Q: The target is a LIC11966 family surface protein from Niabella: MRKFFFFLMSTLVFISCGSNQQQAVEYNNQLVKIQQEVAQEAQKFGQLTQTSDSAQAYRTLADLTTYVNDETNKATAVQFKGDDFGMKAALLDGFRFFKKVLNEDFKKLLELRFTHTPPADATQQLQQILTNIQKEGQDIDKKFIDAQQQFAKKYKIQLRQL

The starting minibinder is: MSEKEKEEFETLLDAAERLQKIIDAFQKVAKKKDGGDNADRNDATLMRLTLLQIAMELSIMIQEAKEKK

Structure prediction before any mutation:
Amino acid sequence: MRKFFFFLMSTLVFISCGSNQQQAVEYNNQLVKIQQEVAQEAQKFGQLTQTSDSAQAYRTLADLTTYVNDETNKATAVQFKGDDFGMKAALLDGFRFFKKVLNEDFKKLLELRFTHTPPADATQQLQQILTNIQKEGQDIDKKFIDAQQQFAKKYKIQLRQL
Amino acid sequence: MSEKEKEEFETLLDAAERLQKIIDAFQKVAKKKDGGDNADRNDATLMRLTLLQIAMELSIMIQEAKEKK
Repeated sequence: MRKFFFFLMSTLVFISCGSNQQQAVEYNNQLVKIQQEVAQEAQKFGQLTQTSDSAQAYRTLADLTTYVNDETNKATAVQFKGDDFGMKAALLDGFRFFKKVLNEDFKKLLELRFTHTPPADATQQLQQILTNIQKEGQDIDKKFIDAQQQFAKKYKIQLRQL
Repeated sequence: MSEKEKEEFETLLDAAERLQKIIDAFQKVAKKKDGGDNADRNDATLMRLTLLQIAMELSIMIQEAKEKK
């Protein structure tokens, strides 16, 4: 009975004392993997639309939109028991921005690509779209980057350099 | 196409090429991280840069089509 009790205590200690650092690395990497999957799917969209007709291009945009919605749900389901400093919330803000770009800017780009009578200000509209993606996207990126840095500091994680 | 429009188009081509190199670098680092002990750096920048690259490529196609008219 004492030997059985010591074995159970040792087993509980190993299970209960799982590394907070290891759990934090796993959480971070689950979120980053979802980001990578969204980026890879978006690249496939970019490649396909270069040779697509109008009907195919709009279908491919709808497919990407569905994919990003599914990945948003996947990210929402990722759990962490500690303070994540808003890292998941910032990721979800990033997906909201991504969907806004698909629904507004990419739709506009496809309209301009396939119109027979482009508006006189088409070039200005293109410039505005590029500026908005860069400017608004930088603010969203900063929220995640700042949260990830605080998370890494709290849990003593080294972030890989690019 | 005006001289100004040609300069803007060449600038856009140049920017798209440079951006693709940055995206490729991000993806190369991401592949190396499979199963590593260190935490992966965020790819929120990669998501934005990918959106920007797609928008630049579509803009190039739109401007090329205008030039043929």

A: All structures and outcomes here are model predictions, untested by experiment.

Q: Binder Arg41 touches target Leu159 and Arg160, Arg48 salt-bridges target Asp141, Ile54 meets target Phe45 and Phe106, and Gln63 meets target Leu126. Does binding get worse or better with Arg41Asp, Arg48Tyr, Ile54Phe and Gln63Tyr?

A: Much worse, most likely, so the start remains the baseline. No reliable pose emerges. Losing the salt bridge or crowding position 54 could be responsible.

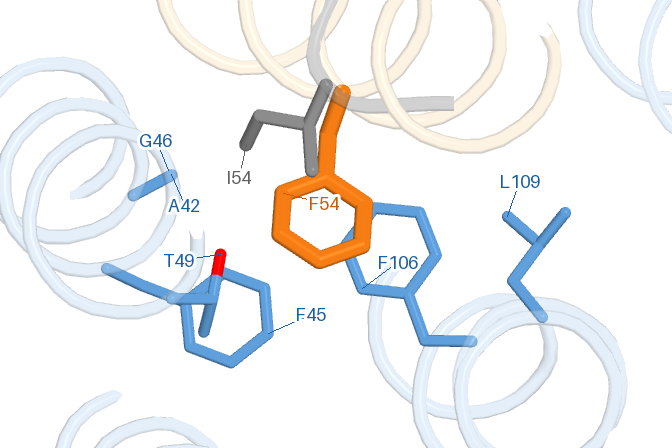
Ile54Phe overlaid on the earlier pose near target Phe45 and Phe106, with the old side chain gray, the new orange and target residues blue. Each close-up shows one of several predicted models, with close polar atoms joined by dashes; some don't hold up in repeat predictions, and the text doesn't count them.

Q: Binder Phe26 contacts target Leu162, Lys33 contacts target Arg160, and Ala55 grazes target Phe106 and Leu130. Do Phe26Trp, Lys33Glu and Ala55Tyr enhance affinity?

A: No, predicted affinity is greatly diminished, and the baseline stands. The binder's placement becomes uncertain; tyrosine may not fit where alanine sits.

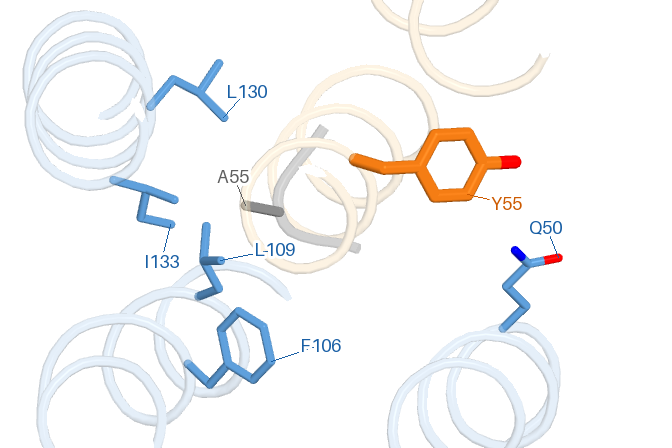
Ala55Tyr overlaid on the earlier pose near target Phe106, Leu109 and Leu130.

Q: Binder Arg41 hydrogen-bonds to target Arg160's backbone, Asp43 bonds to target Gln35 and Gln36, and Met61 touches target Gln50 and Arg113. In brief, what follows from Arg41Gln, Asp43Gly and Met61Lys?

A: A large predicted improvement, and a new baseline. Gln41 pairs backbones with target Arg160 and adds target Gln148 and Gln161. Lys61 bonds to target Gln50's backbone. Gly43 makes little contact, but binder Ala44 now bonds to target Gln35, so removing a side chain may let the second helix settle. No swap earns sole credit.

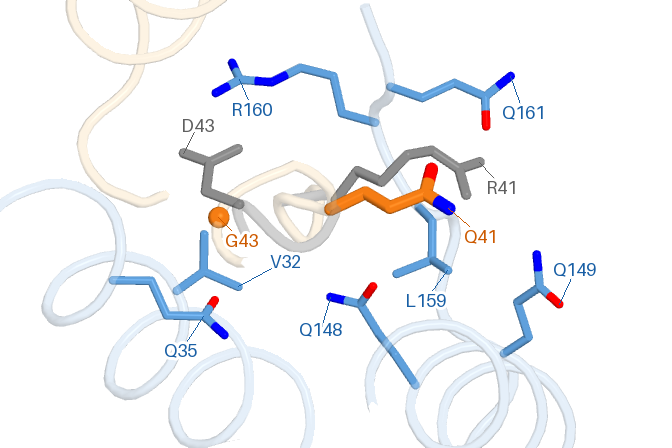
Arg41Gln and Asp43Gly near target Gln35, Gln148 and Arg160.

Q: Binder Ala25 rests on target Leu162, and Leu46 on target Gln36 and Ala39. Should Ala25Leu with Leu46Phe be avoided?

A: No, the pair boosts modelled binding and becomes the baseline. Leu25 keeps its partner, while Phe46 also reaches target Gln40 and Gln43. The larger side chains plausibly bury more surface.

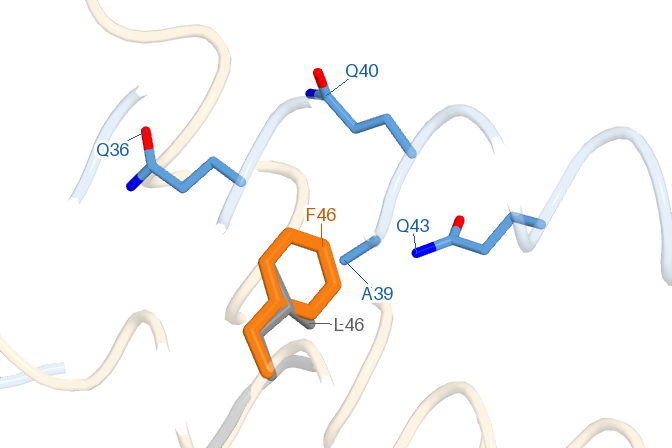
Leu46Phe beside target Gln36, Ala39, Gln40 and Gln43.

Q: Binder Leu25 touches target Leu162, and Gln41 touches target Leu159. Good or bad for binding: Leu25Ile with Gln41Asp?

A: Neither, by prediction, so the baseline holds. Ile25 keeps the contact, and Asp41 hydrogen-bonds to target Gln161. Aspartate here therefore seems unlikely to explain the first variant's drop by itself.

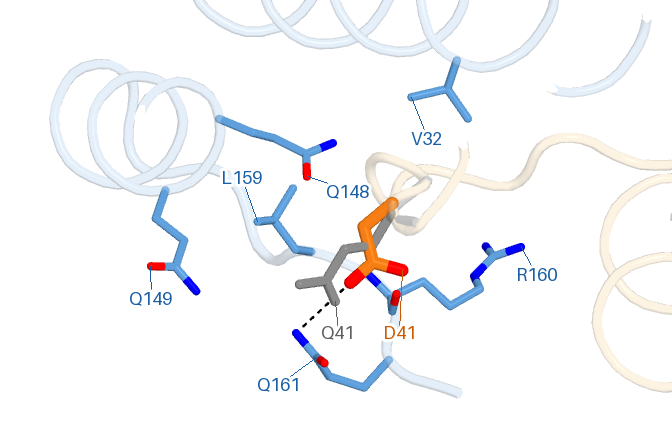
Gln41Asp near target Leu159, Arg160 and Gln161.

Q: Binder Leu12 grazes target Leu130, Asn38 bonds to target Asn29, Leu51 nestles against target Phe98 and Phe106, and Leu52 against target Leu130 and Ile133. Is binding worse or better with Leu12Gln, Asn38Ser, Leu51Phe and Leu52Tyr?

A: Most likely neither; the baseline stays. Gln12 and Ser38 behave like their predecessors. Phe51 shifts toward target Val38 and Leu102, and Tyr52 adds target Gln134. Both sites apparently accept rings.

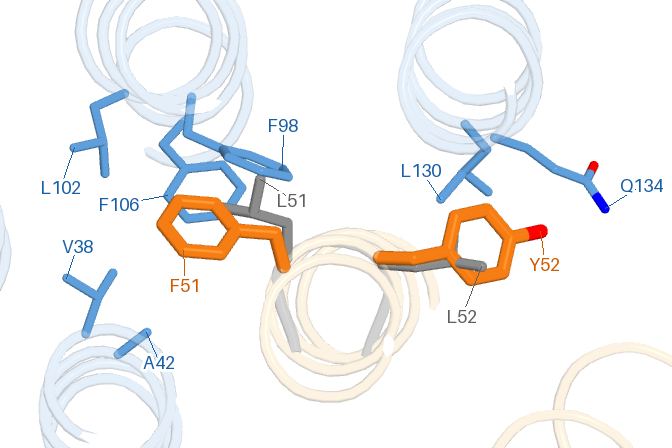
Leu51Phe and Leu52Tyr near target Phe98, Phe106 and Leu130.

Q: Binder Ala39 pairs backbones with target Arg160, and Ala44 touches target Gln35, Asp141 and Phe144. Do Ala39Gly and Ala44Val enhance affinity?

A: No, computed affinity is comparable, leaving the baseline unchanged. Gly39 keeps the pairing, which needs no side chain. Val44 gains target Ile145 but loses the bond to target Gln35, perhaps an even trade.

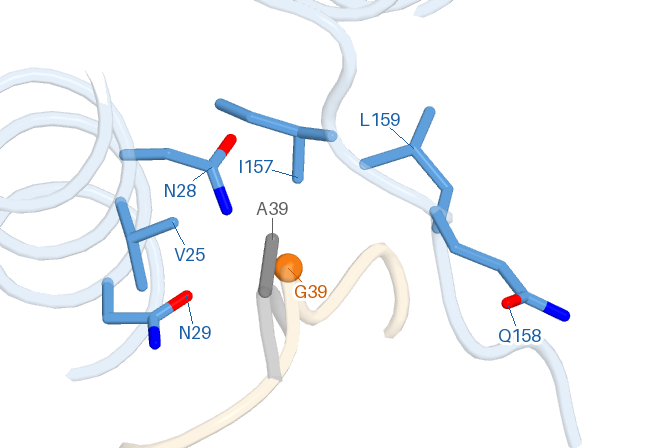
Ala39Gly near target Ile157, Gln158 and Leu159.

Q: Binder Asp40 salt-bridges target Arg160, while Met47 and Leu51 flank target Phe98. Briefly, what follows from Asp40Asn, Met47Ser and Leu51Tyr?

A: A steep predicted decline, so none is kept. The binder shifts, Asn40 loses the salt bridge, Ser47 has no lasting contact, and Tyr51 only brushes the target. Since phenylalanine is tolerated at 51, burying a hydroxyl may be costly, though either other swap could explain the drop.

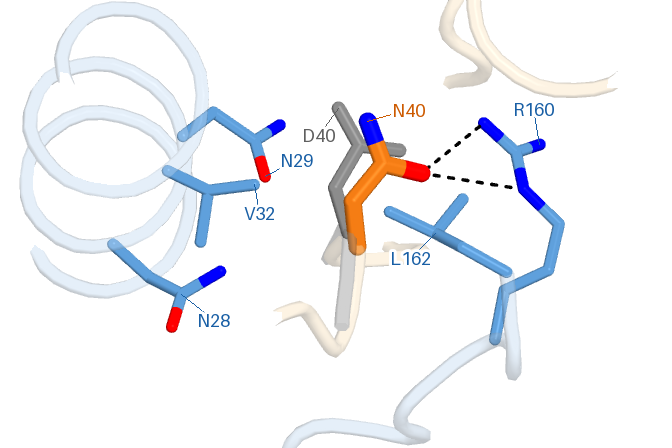
Asp40Asn near target Asn28, Asn29 and Arg160.

Q: Binder Leu13 lacks steady contact, Ala30 touches target Gln36, Ala39 pairs with target Arg160, and Asn42 grazes target Leu162. Should Leu13Lys, Ala30Ile, Ala39Pro and Asn42Asp be avoided?

A: Not necessarily; together they are predicted to be neutral and are not adopted. Lys13 stays free and Ile30 keeps its partner. Pro39 adds target Val25 and Ile157, and Asp42 bonds to target Leu162's backbone. Contacts lost by binder Asp40 may offset these gains.

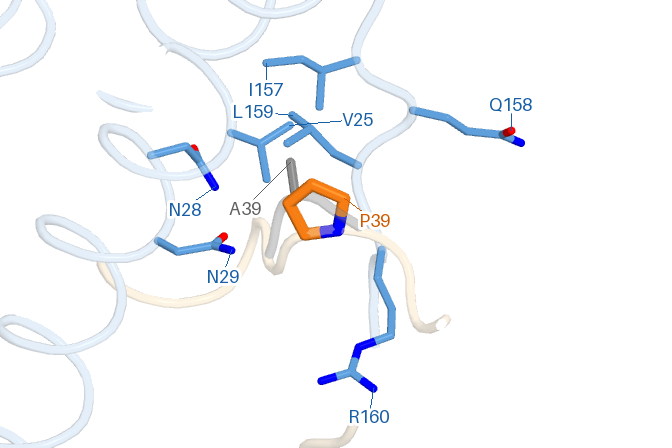
Ala39Pro near target Val25, Ile157 and Arg160.

Q: Binder Ile23 grazes target Gln43, Leu51 meets target Phe98, Leu52 meets target Ile133, and Lys61 meets target Arg113. Good or bad: Ile23Met, Leu51Pro, Leu52Phe and Lys61Leu?

A: Very bad, by prediction, and the baseline stands. No dependable pose forms. Pro51 is the natural suspect, because proline breaks a helix's backbone hydrogen bonding.

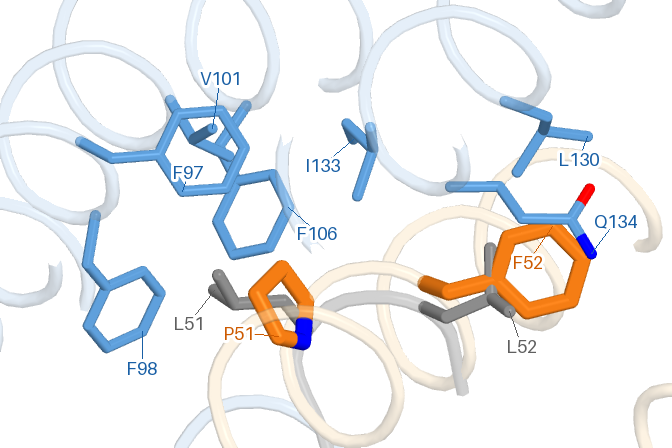
Leu51Pro and Leu52Phe near target Phe98, Phe106 and Ile133.

Q: Binder Ala39 pairs with target Arg160, Ile62 touches target Leu109 and Leu112, and Gln63 touches target Leu126. Does binding get worse or better with Ala39Leu, Ile62Val and Gln63Met?

A: Most likely neither, so nothing carries forward. Val62 and Met63 keep the same partners. Leu39 adds target Val25, Ile157 and Leu159, but binder Asp40 loses its backbone bonds, possibly cancelling the benefit.

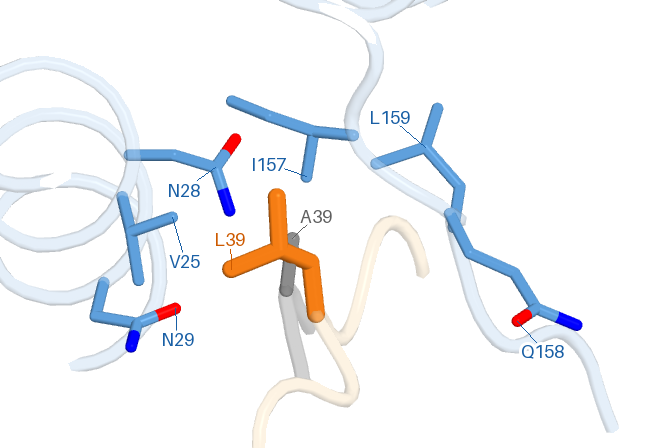
Ala39Leu near target Val25, Ile157 and Leu159.

Q: Binder Glu8 grazes target Gln127, Leu52 meets target Leu130 and Ile133, and Ser59 and Gln63 meet target Leu126. Do Glu8Phe, Leu52Glu, Ser59Ala and Gln63Met enhance affinity?

A: Yes, predicted affinity is enhanced, making this the baseline. Phe8 covers target Thr123, Leu126, Gln127 and Leu130. Ala59 stays on target Leu126, Met63 adds target Thr123, and Glu52 turns to target Gln134. More nonpolar cover around Leu126 probably helps, though no swap is isolated.

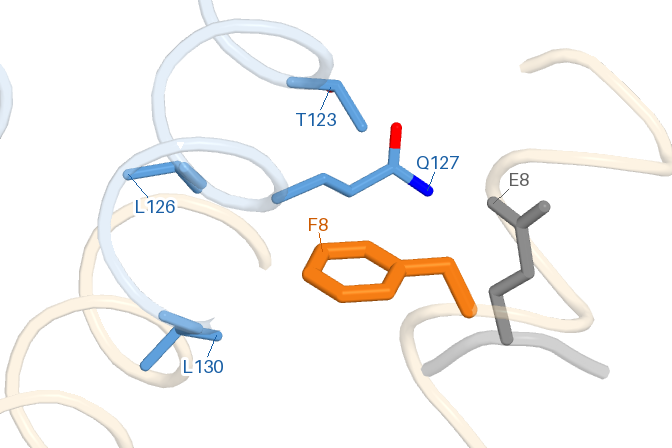
Glu8Phe against target Thr123, Leu126, Gln127 and Leu130.

Q: Binder Asp34 lacks steady contact, Ile54 meets target Ala42, Phe45, Gly46 and Phe106, and Ile62 meets target Leu109 and Leu112. What effect do Asp34Lys, Ile54Met and Ile62Val have?

A: None, as modelled; the baseline holds. Lys34 stays free, Met54 loses target Phe45 and Gly46, and Val62 loses target Leu109. Flexible methionine may fit where a rigid ring would not.

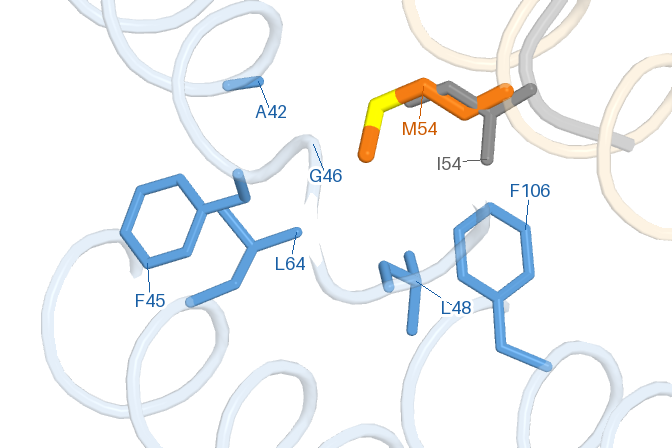
Ile54Met near target Ala42, Phe45 and Phe106.

Q: Binder Glu5 hydrogen-bonds to target Thr123, and Ala65 has no steady partner. Should Glu5Asp with Ala65Lys be avoided?

A: Not necessarily; the expected effect is neutral, and the baseline stays. Asp5 keeps the bond, and Lys65 bonds to the backbone of target Leu112, Arg113 and Thr115. Such peripheral bonds may barely outcompete water.

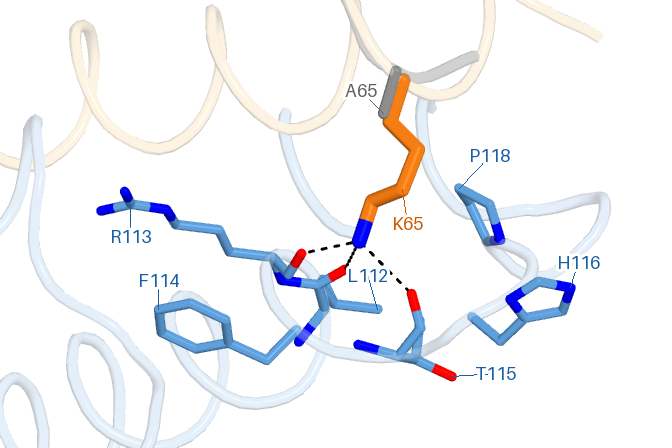
Ala65Lys near target Leu112, Arg113 and Thr115.

Q: Binder Gln41 touches target Gln148, Leu159 and Gln161, Arg48 salt-bridges target Asp141, and Glu52 touches target Gln134. Good or bad: Gln41Ser, Arg48Glu and Glu52His?

A: Bad, by prediction, so none is kept. His52 retains its partner, but Ser41 holds only target Arg160. Glu48 replaces the salt bridge with like charges side by side, a plausible cause, as both variants lacking Arg48 fare worse.

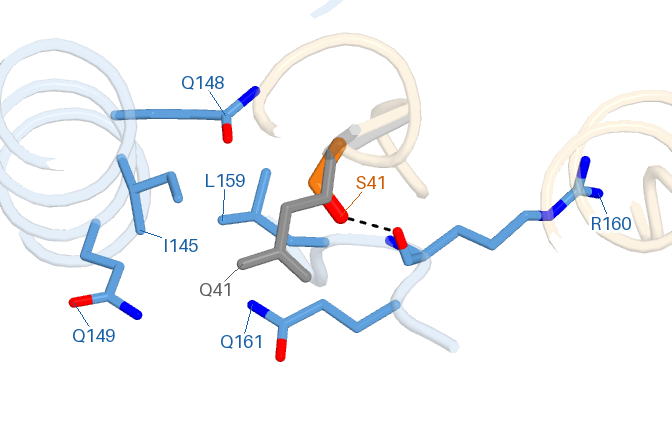
Gln41Ser near target Gln148, Arg160 and Gln161.

Q: Binder Asp34 lacks steady contact, and Asn42 grazes target Gln161 and Leu162. Is binding worse or better with Asp34Lys and Asn42Asp?

A: Most likely neither, and the baseline stands. Neither new residue holds onto the target, which probably explains the indifference.

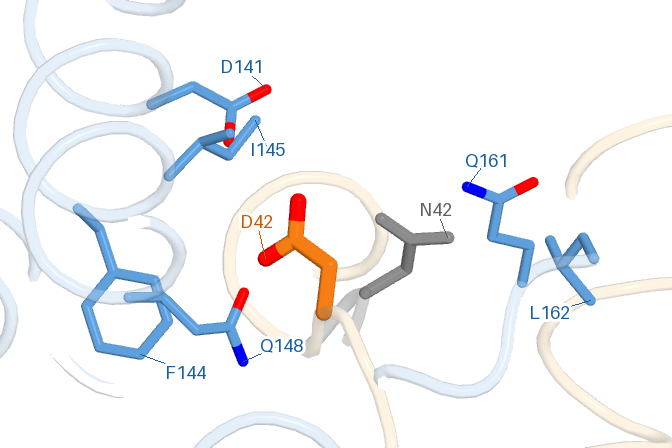
Asn42Asp near target Gln148, Gln161 and Leu162.

Q: Which design is best overall?

A: The one carrying Glu8Phe, Ala25Leu, Arg41Gln, Asp43Gly, Leu46Phe, Leu52Glu, Ser59Ala, Met61Lys and Gln63Met, predicted to bind far better than the start: MSEKEKEFFETLLDAAERLQKIIDLFQKVAKKKDGGDNADQNGATFMRLTLEQIAMELAIKIMEAKEKK

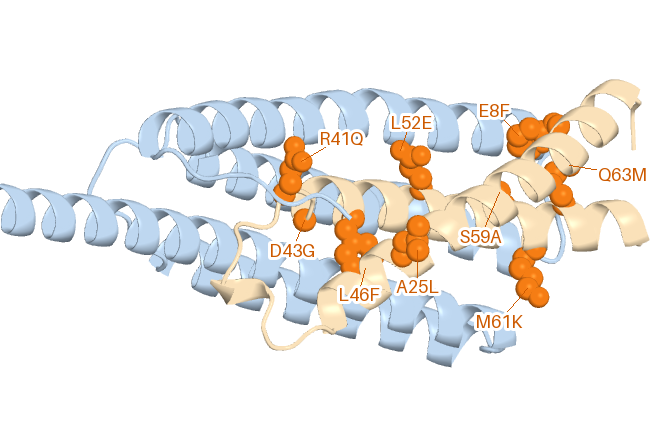
The final complex, target pale blue and binder pale orange, with side chains that differ from the start as orange spheres.

Q: What does this target want from a binder?

A: The predictions favor an unbroken helix with nonpolar side chains at binder positions 47, 51, 54, 58 and 62, facing the target surface around Phe98, Phe106 and Leu109. Binder Phe46 covers target Gln36 and Gln40, while Phe8, Ala59 and Met63 surround target Leu126. Binder Arg48 and Asp40 supply opposite charges to target Asp141 and Arg160. The binder loop pairs backbones with target Arg160, and the favored design has Gln41, Gly43 and Lys61.

Because swaps come in groups, the cautions are inferences: avoid losing either salt bridge, serine at 47, proline or tyrosine at 51, and bulky rings at 54 or 55. Extra contacts at 39 or 65 bring no predicted gain.